Designing a minibinder for a TIGR02444 family protein

The binder covers a mostly helical surface of a TIGR02444 family protein from Gammaproteobacteria, where aromatic and aliphatic side chains lie beside a short loop and several charged residues.

Target sequence: MCADLWSFALSTYTRPGVEAACLRLQEQGADVCLLLCGAWLEQRGVGCVPERMQALQQIARPWQMQVIEPLRRVRVQWRELAQQDESLAALRERVKALELDAERQLLARLEALVLGWQAGDGVGQPQWLERLATEDAANLDPDALQQLRVEVTGT

Starting binder: MKEEKLEFFRKLKRENRDIVKPEDKELFDKLIERALAFVEEYGDEDDDEIDYTLFRKYKFALALIEARQ

In silico complex, binder last:
């Protein structure tokens, strides 16, 4: 059992198919950091209720819109330009690092929020993953979501 | 293109595995294994999200290399 959310995310990405599933879900509009947090809460036995989902989303949505997405947009827009410009390529590498740091910061903020939520208290529903995914996007690939479910639940 | 990416992760493992903490060596090996498998499947694709995913894999491995206490 992973003691912190970042370590949980690292461990989860070592499992077959997880990265492809997360990439597919992100392409369809899901907040993968939020989904990983949900999976971590499931592992800890923390129950899912609408109030807890809303609290997580109130942190995640502004950070995605205001911090992560702008960095991602720069990374995407600079790709072709950087192929012909070595100095810009170096700057783009730094943008990729900032984007990842911003994702790590989101995970840290979600972790800090959930510190007071009791594991194993029997309150709420056990599944976070599907419930959080449904709240964020209507058209998620059910096969990608199922792959993530399988790898998060298995060992 | 694919072969360069495979060698990048092979070299990363070869040069750094000895300094990864003992408790992290298995996770480090798995991260490298998954990176190599991803490169085998997607490494010739000219796609920005694949490129970012490989960057993330590198940074995850680097975090274990740089972890001290």
């Amino acid at each position: 059992m992973c003691a912190d959310l970042w370590s949980f995310a690292l461990s989860t990405y070592t499992r077959p198919g997880v990265e492809a599933a997360c990439l597919r879900l992100q392409e369809q509009g899901a907040d993968v950091c939020l989904l990983l947090c949900g999976a971590w809460l499931e592992q800890r036995g923390v129950g899912c209720v609408p109030e807890r989902m809303q609290a997580l989303q109130q942190i995640a949505r502004p950070w995605q819109m205001q911090v992560i997405e702008p960095l991602r947009r720069v990374r995407v827009q600079w790709r072709e330009l950087a192929q012909q410009d070595e100095s810009l390529a170096a700057l783009r590498e730094r943008v990729k690092a900032l984007e990842l740091d911003a994702e790590r910061q989101l995970l840290a903020r979600l972790e800090a929020l959930v510190l007071g939520w009791q594991a194993g208290d029997g309150v709420g529903q056990p599944q976070w993953l599907e419930r959080l995914a449904t709240e964020d996007a209507a058209n998620l690939d059910p096969d990608a979501l199922q792959q993530l479910r399988v790898e998060v639940t298995g060992t | 293109m694919k072969e360069e990416k495979l060698e990048f992760f092979r070299k990363l493992k070869r040069e750094n595995r000895d300094i990864v903490k003992p408790e992290d060596k298995e996770l480090f090996d798995k991260l490298i294994e998954r990176a190599l498998a991803f490169v085998e499947e997607y490494g010739d694709e000219d796609d920005d999200e694949i490129d970012y995913t490989l960057f993330r894999k590198y940074k995850f491995a680097l975090a274990l290399i740089e972890a001290r206490q």

All structures and binding outcomes here are computed rather than measured. Each design adds mutations to the working design, the best binder so far.

1. Binder I19, in helix 1, has no steady target contact, while K57, in helix 3, forms a salt bridge with target E19. Is predicted binding better after I19K and K57Y? Yes, much better, and both are kept. Y57 lies against target Y13 and E19, hydrogen-bonding to E19 and the Y13 backbone. K19 makes no steady contact, so the tyrosine's combination of ring and hydroxyl is the likelier cause, though it is not tested alone.

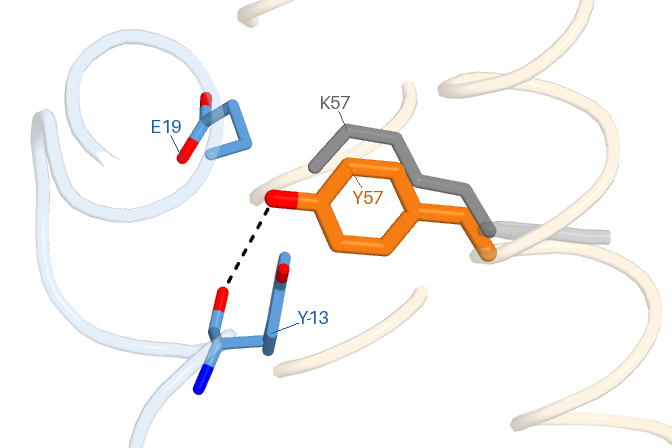
K57Y beside target Y13 and E19, with the old side chain gray, the new one orange and target residues blue. The close-ups each come from a single predicted structure, whose polar contacts are dashed; the text goes by what most predictions agree on, which may be fewer bonds.

2. In helix 3, F55 touches target K96 and A97, and F60 touches target W6, L10 and Y13. With F55Y and F60P, is modelled binding tighter, looser or the same? Far looser, so both are dropped. Y55 adds target L100, but P60 retains only L10. Proline probably both strips away packing surface and strains the helix.

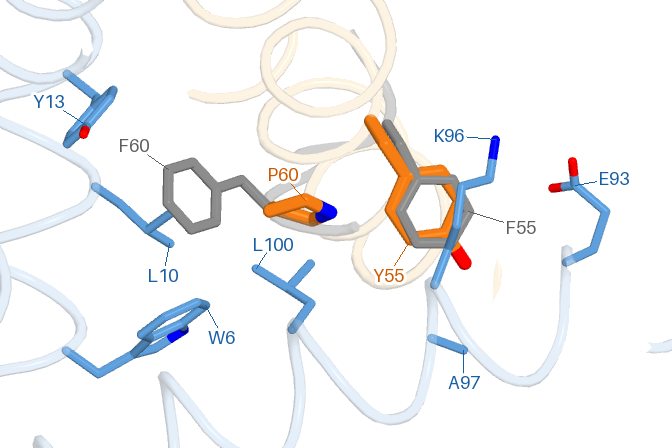
F55Y and F60P with target W6, L10, Y13, K96, A97 and L100.

3. L31, in helix 2, rests on target T14, and loop residue D47 grazes target R79. Would one expect L31D and D47T to weaken binding? Yes, much weaker binding is expected, and neither is kept. T47 still grazes R79, but D31 hardly reaches T14. A carboxylate is probably costly where leucine supplied nonpolar packing.

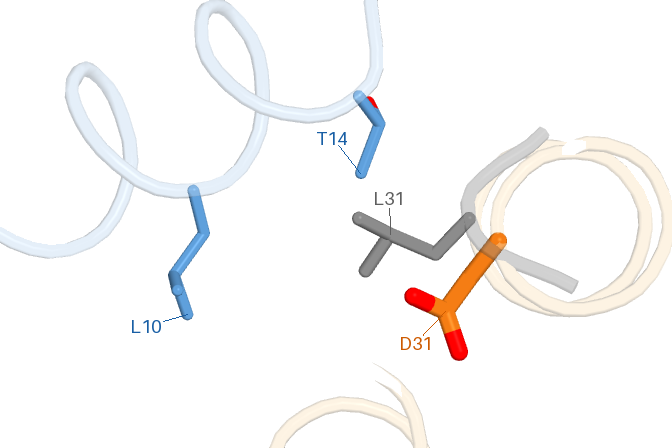
L31D with target L10 and T14.

4. F55 again starts against target K96 and A97, and F60 against target W6, L10 and Y13. What is the expected effect of F55Y and F60M? Little change, so the working design stands. Y55 adds target L100, while M60 holds L10 and Y13. Since design 2 shares F55Y, its loss points to proline; methionine apparently preserves enough hydrophobic contact.

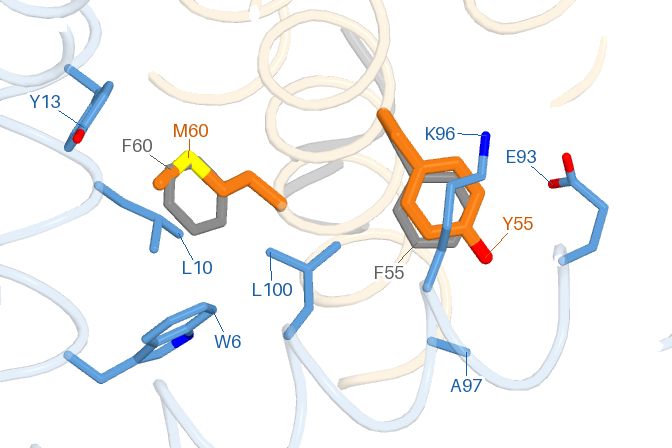
F55Y and F60M with target W6, L10, Y13, K96, A97 and L100.

5. Y42, in helix 2, brushes target A20; R56, in helix 3, touches target Y13 and L100 and pairs with E103. Do Y42W and R56F improve predicted binding? No, it is far worse, and both are discarded. W42 has no steady contact, and F56 keeps the packing without the salt bridge. Either bulky ring might fit poorly, but the contacts do not settle the cause.

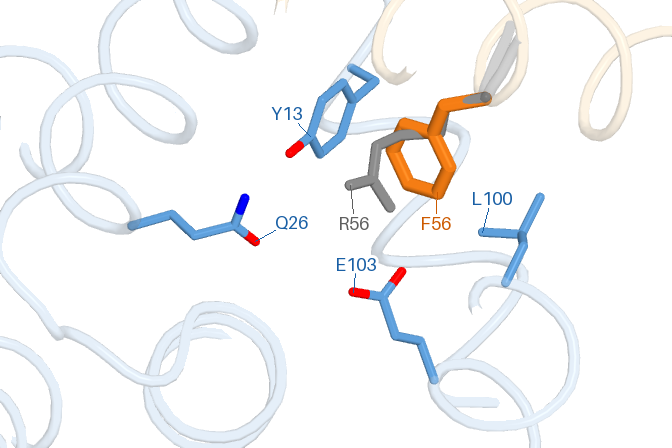
R56F with target Y13, L100 and E103.

6. K30 and L31, in helix 2, both lean on target T14. Do K30E and L31N tighten modelled binding, loosen it or leave it alone? They loosen it greatly and are dropped. The binder cannot be placed reliably, so its contacts are unknown. Losing nonpolar contact around T14 would be consistent with design 3.

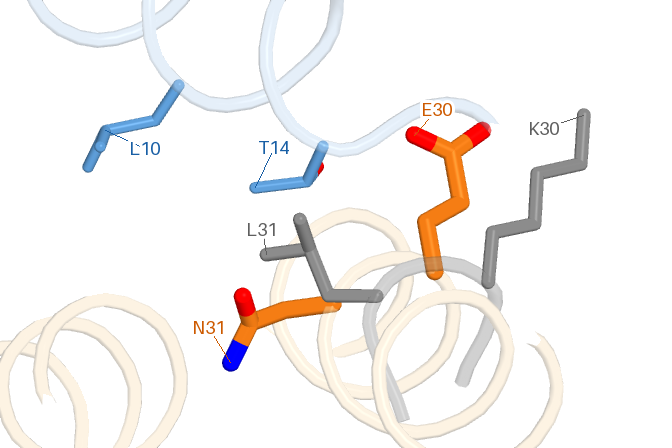
K30E and L31N with target L10 and T14.

7. F55 covers target K96 and A97, while F60 covers target W6, L10 and Y13. Is weaker binding expected from F55K and F60I? Yes, it is predicted to be far weaker, and neither is retained. No dependable binding arrangement emerges. Lysine might repel target K96, and branched isoleucine might fit worse than methionine, but their effects cannot be separated.

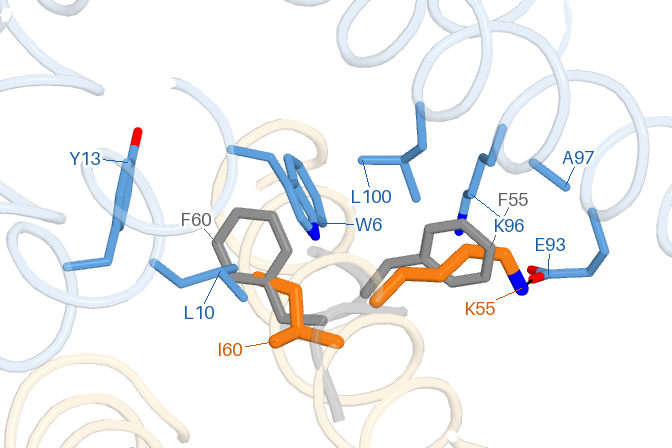
F55K and F60I with target W6, L10, Y13, K96 and A97.

8. R34, in helix 2, touches target T14 and P16 and forms a salt bridge with E19; F55 meets target K96 and A97. How are R34L and F55L expected to affect binding? They are expected to diminish it sharply, so the working design stays. L34 keeps only T14, and L55 trades A97 for target L100. Both the lost charge pair and the lost ring may contribute.

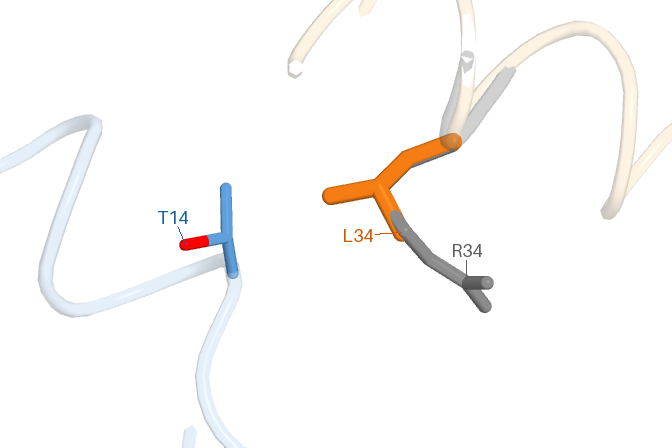
R34L with target T14, the old binder laid onto the new pose.

9. E4, in helix 1, has no steady target contact; E49, in helix 3, touches target L23 and pairs with R75. Is predicted binding better after E4K and E49W? It is, and both join the working design. K4 makes no steady contact, while W49 lies across target A20 and L23. Covering this nonpolar patch plausibly outweighs the lost salt bridge, although E4K may also contribute.

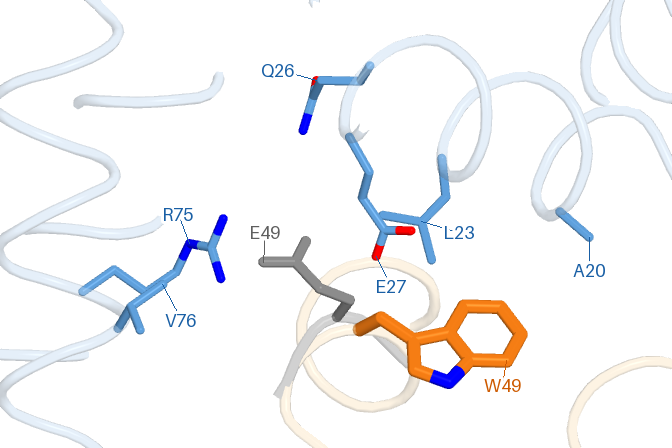
E49W with target A20, L23 and R75.

10. Loop residue D47 makes a backbone hydrogen bond with target R79, and A63, in helix 3, touches target W6. Is modelled binding tighter, looser or unchanged with D47N and A63S? Tighter, and both are carried forward. N47 only skims R79, while S63 keeps its contact with W6 and adds a hydrogen bond. A small hydroxyl may suit the tryptophan's ring NH, though neither mutation is isolated.

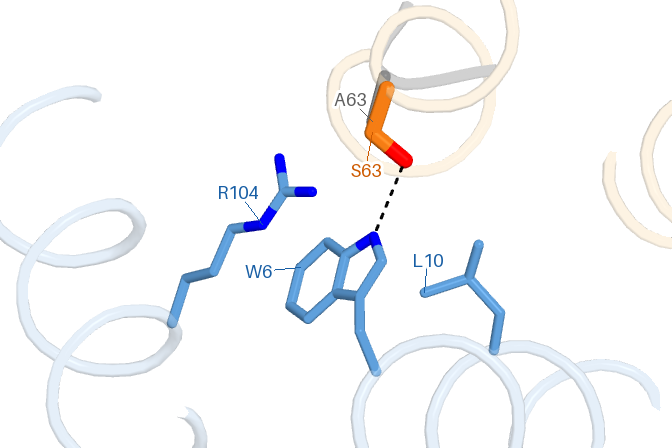
A63S with target W6, L10 and R104.

11. N47 skims target R79, and W49 now spans target E19, A20 and L23. Would one expect poorer binding from N47S and W49A? Yes, poorer binding is predicted, so neither stays. S47 remains at the fringe, and A49 reaches only L23. This supports the inference that a broad side chain helps at position 49.

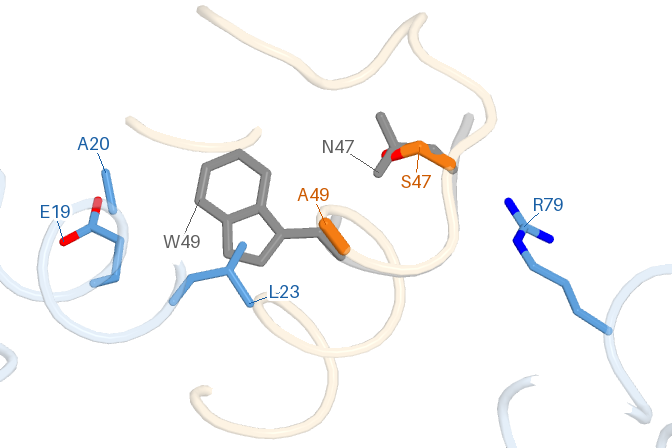
N47S and W49A with target E19, A20, L23 and R79.

12. In helix 2, L27 meets target L10 and S11, and L31 meets target L10 and T14. What should L27M and L31M do to binding? They are predicted to weaken it greatly and are set aside. The methionines touch the same residues, but binder R34, F38 and W49 lose interactions with target E19, while binder R56 gains one. Leucine's shape may help seat the helix, though the local contacts do not explain the loss.

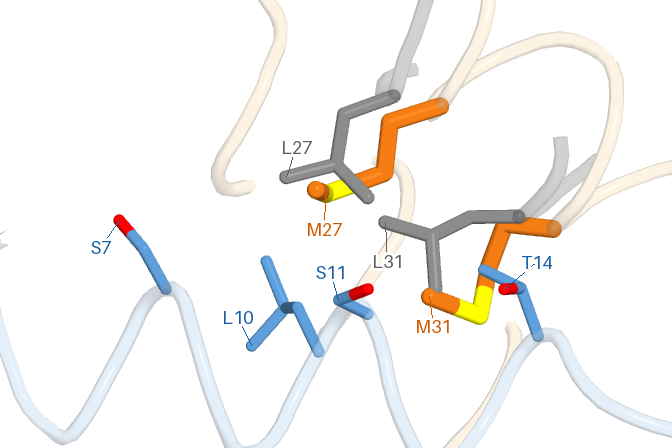
L27M and L31M with target L10, S11 and T14.

13. N47 lightly touches target R79, and R56 now rests against target Y13. Does predicted binding improve with N47Q and R56A? No, it is about the same, and the working design is unchanged. Q47 stays peripheral, while A56 touches target L100. Arginine seems dispensable here, so design 5 may reflect the added rings more than the lost charge.

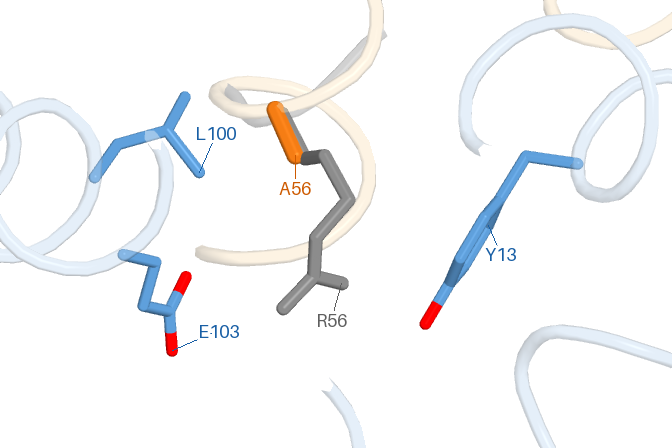
R56A with target Y13, L100 and E103.

14. L31 contacts target L10 and T14; R34 contacts target T14 and P16 and pairs with E19. Is computed binding tighter, looser or the same after L31D and R34D? Much looser, and both are rejected. The binder's position is too uncertain to assign contacts. Likely causes are a charge at a nonpolar site and repulsion between D34 and target E19.

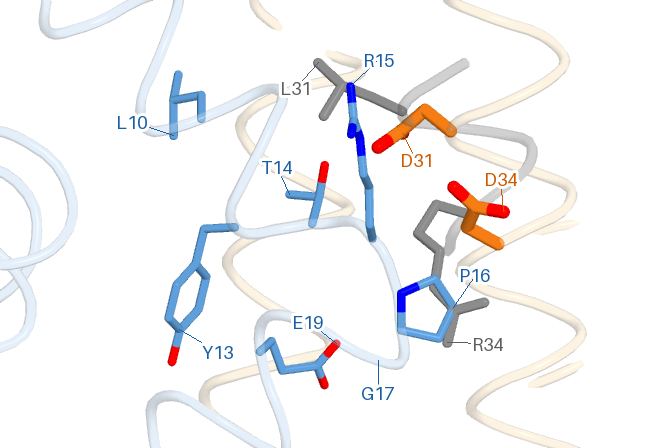
L31D and R34D with target L10, T14, P16 and E19.

15. L27 sits against target L10 and S11, and F55 against target K96 and A97. Would weaker binding be expected with L27F and F55W? Yes, weaker binding is predicted, and neither is adopted. F27 adds target T14, while W55 adds target L100 and a hydrogen bond to E93. However, binder K30, L31 and R34 each lose contact with part of the target, suggesting that the extra bulk unseats helix 2.

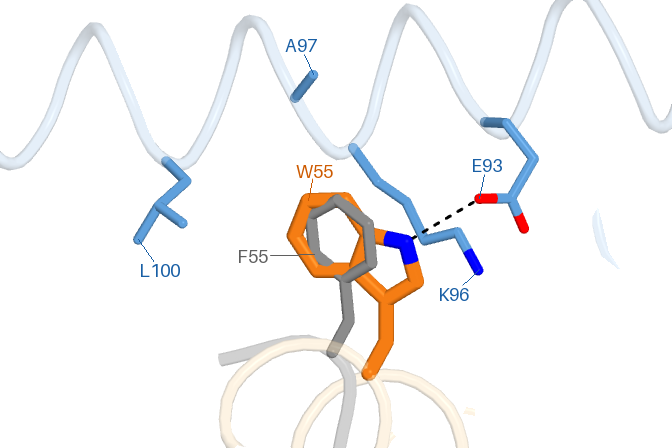
F55W with target E93, K96, A97 and L100.

16. D48, in helix 3, forms salt bridges with target R75 and R92 and touches R79; F55 touches target K96 and A97. What effect is expected from D48Y and F55W? A large predicted loss, so both are dropped. Y48 hydrogen-bonds to target R72 and E99 and lies against R72, R75 and V76, while W55 meets target K96 and L100. These contacts probably cannot replace an acid among arginines, though W55 may share the blame.

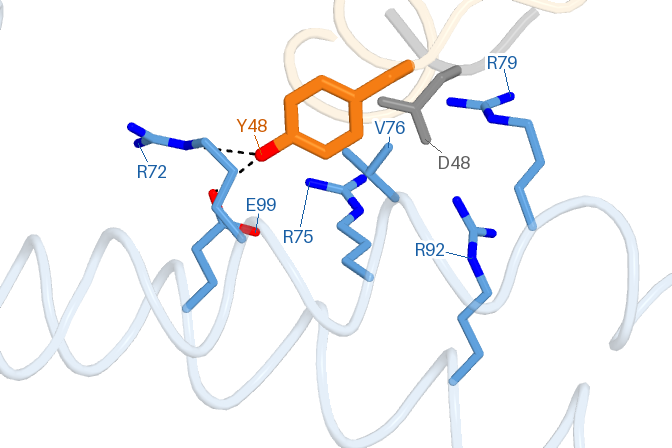
D48Y with target R72, R75, V76, R79, R92 and E99.

The best overall is design 10, which carries E4K, I19K, D47N, E49W, K57Y and A63S. It is predicted to bind far better than the start, with a confidently modelled interface.

Final binder: MKEKKLEFFRKLKRENRDKVKPEDKELFDKLIERALAFVEEYGDEDNDWIDYTLFRYYKFALSLIEARQ

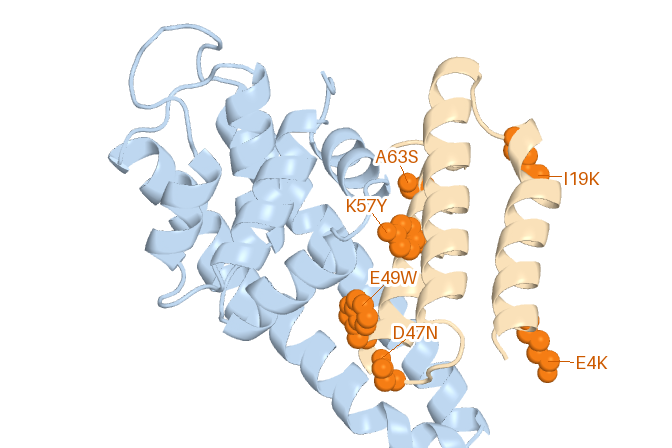
The final complex, with the target pale blue, the binder pale orange and side chains that differ from the start as orange spheres.

In binder helix 3, the predictions favor tryptophan at 49 over target A20 and L23, tyrosine at 57 beside target Y13 and E19, and serine at 63 beside target W6, although each arrived with a second mutation. They also favor phenylalanine or tyrosine at 55, and phenylalanine or methionine at 60. Binder Y52 touches target R75, K96 and E99 but is untested.

In helix 2, they favor leucines at 27 and 31 against target L10, S11 and T14, with arginine at 34 facing target E19. Binder acids D46, D48 and D51 complement target R75, R79, R92 and K96. Judging from paired mutations, the predictions argue against polar residues at 31, proline at 60, shrinking 49, reshaping the two leucines, tryptophan at 55, and removing the charges at 34 and 48.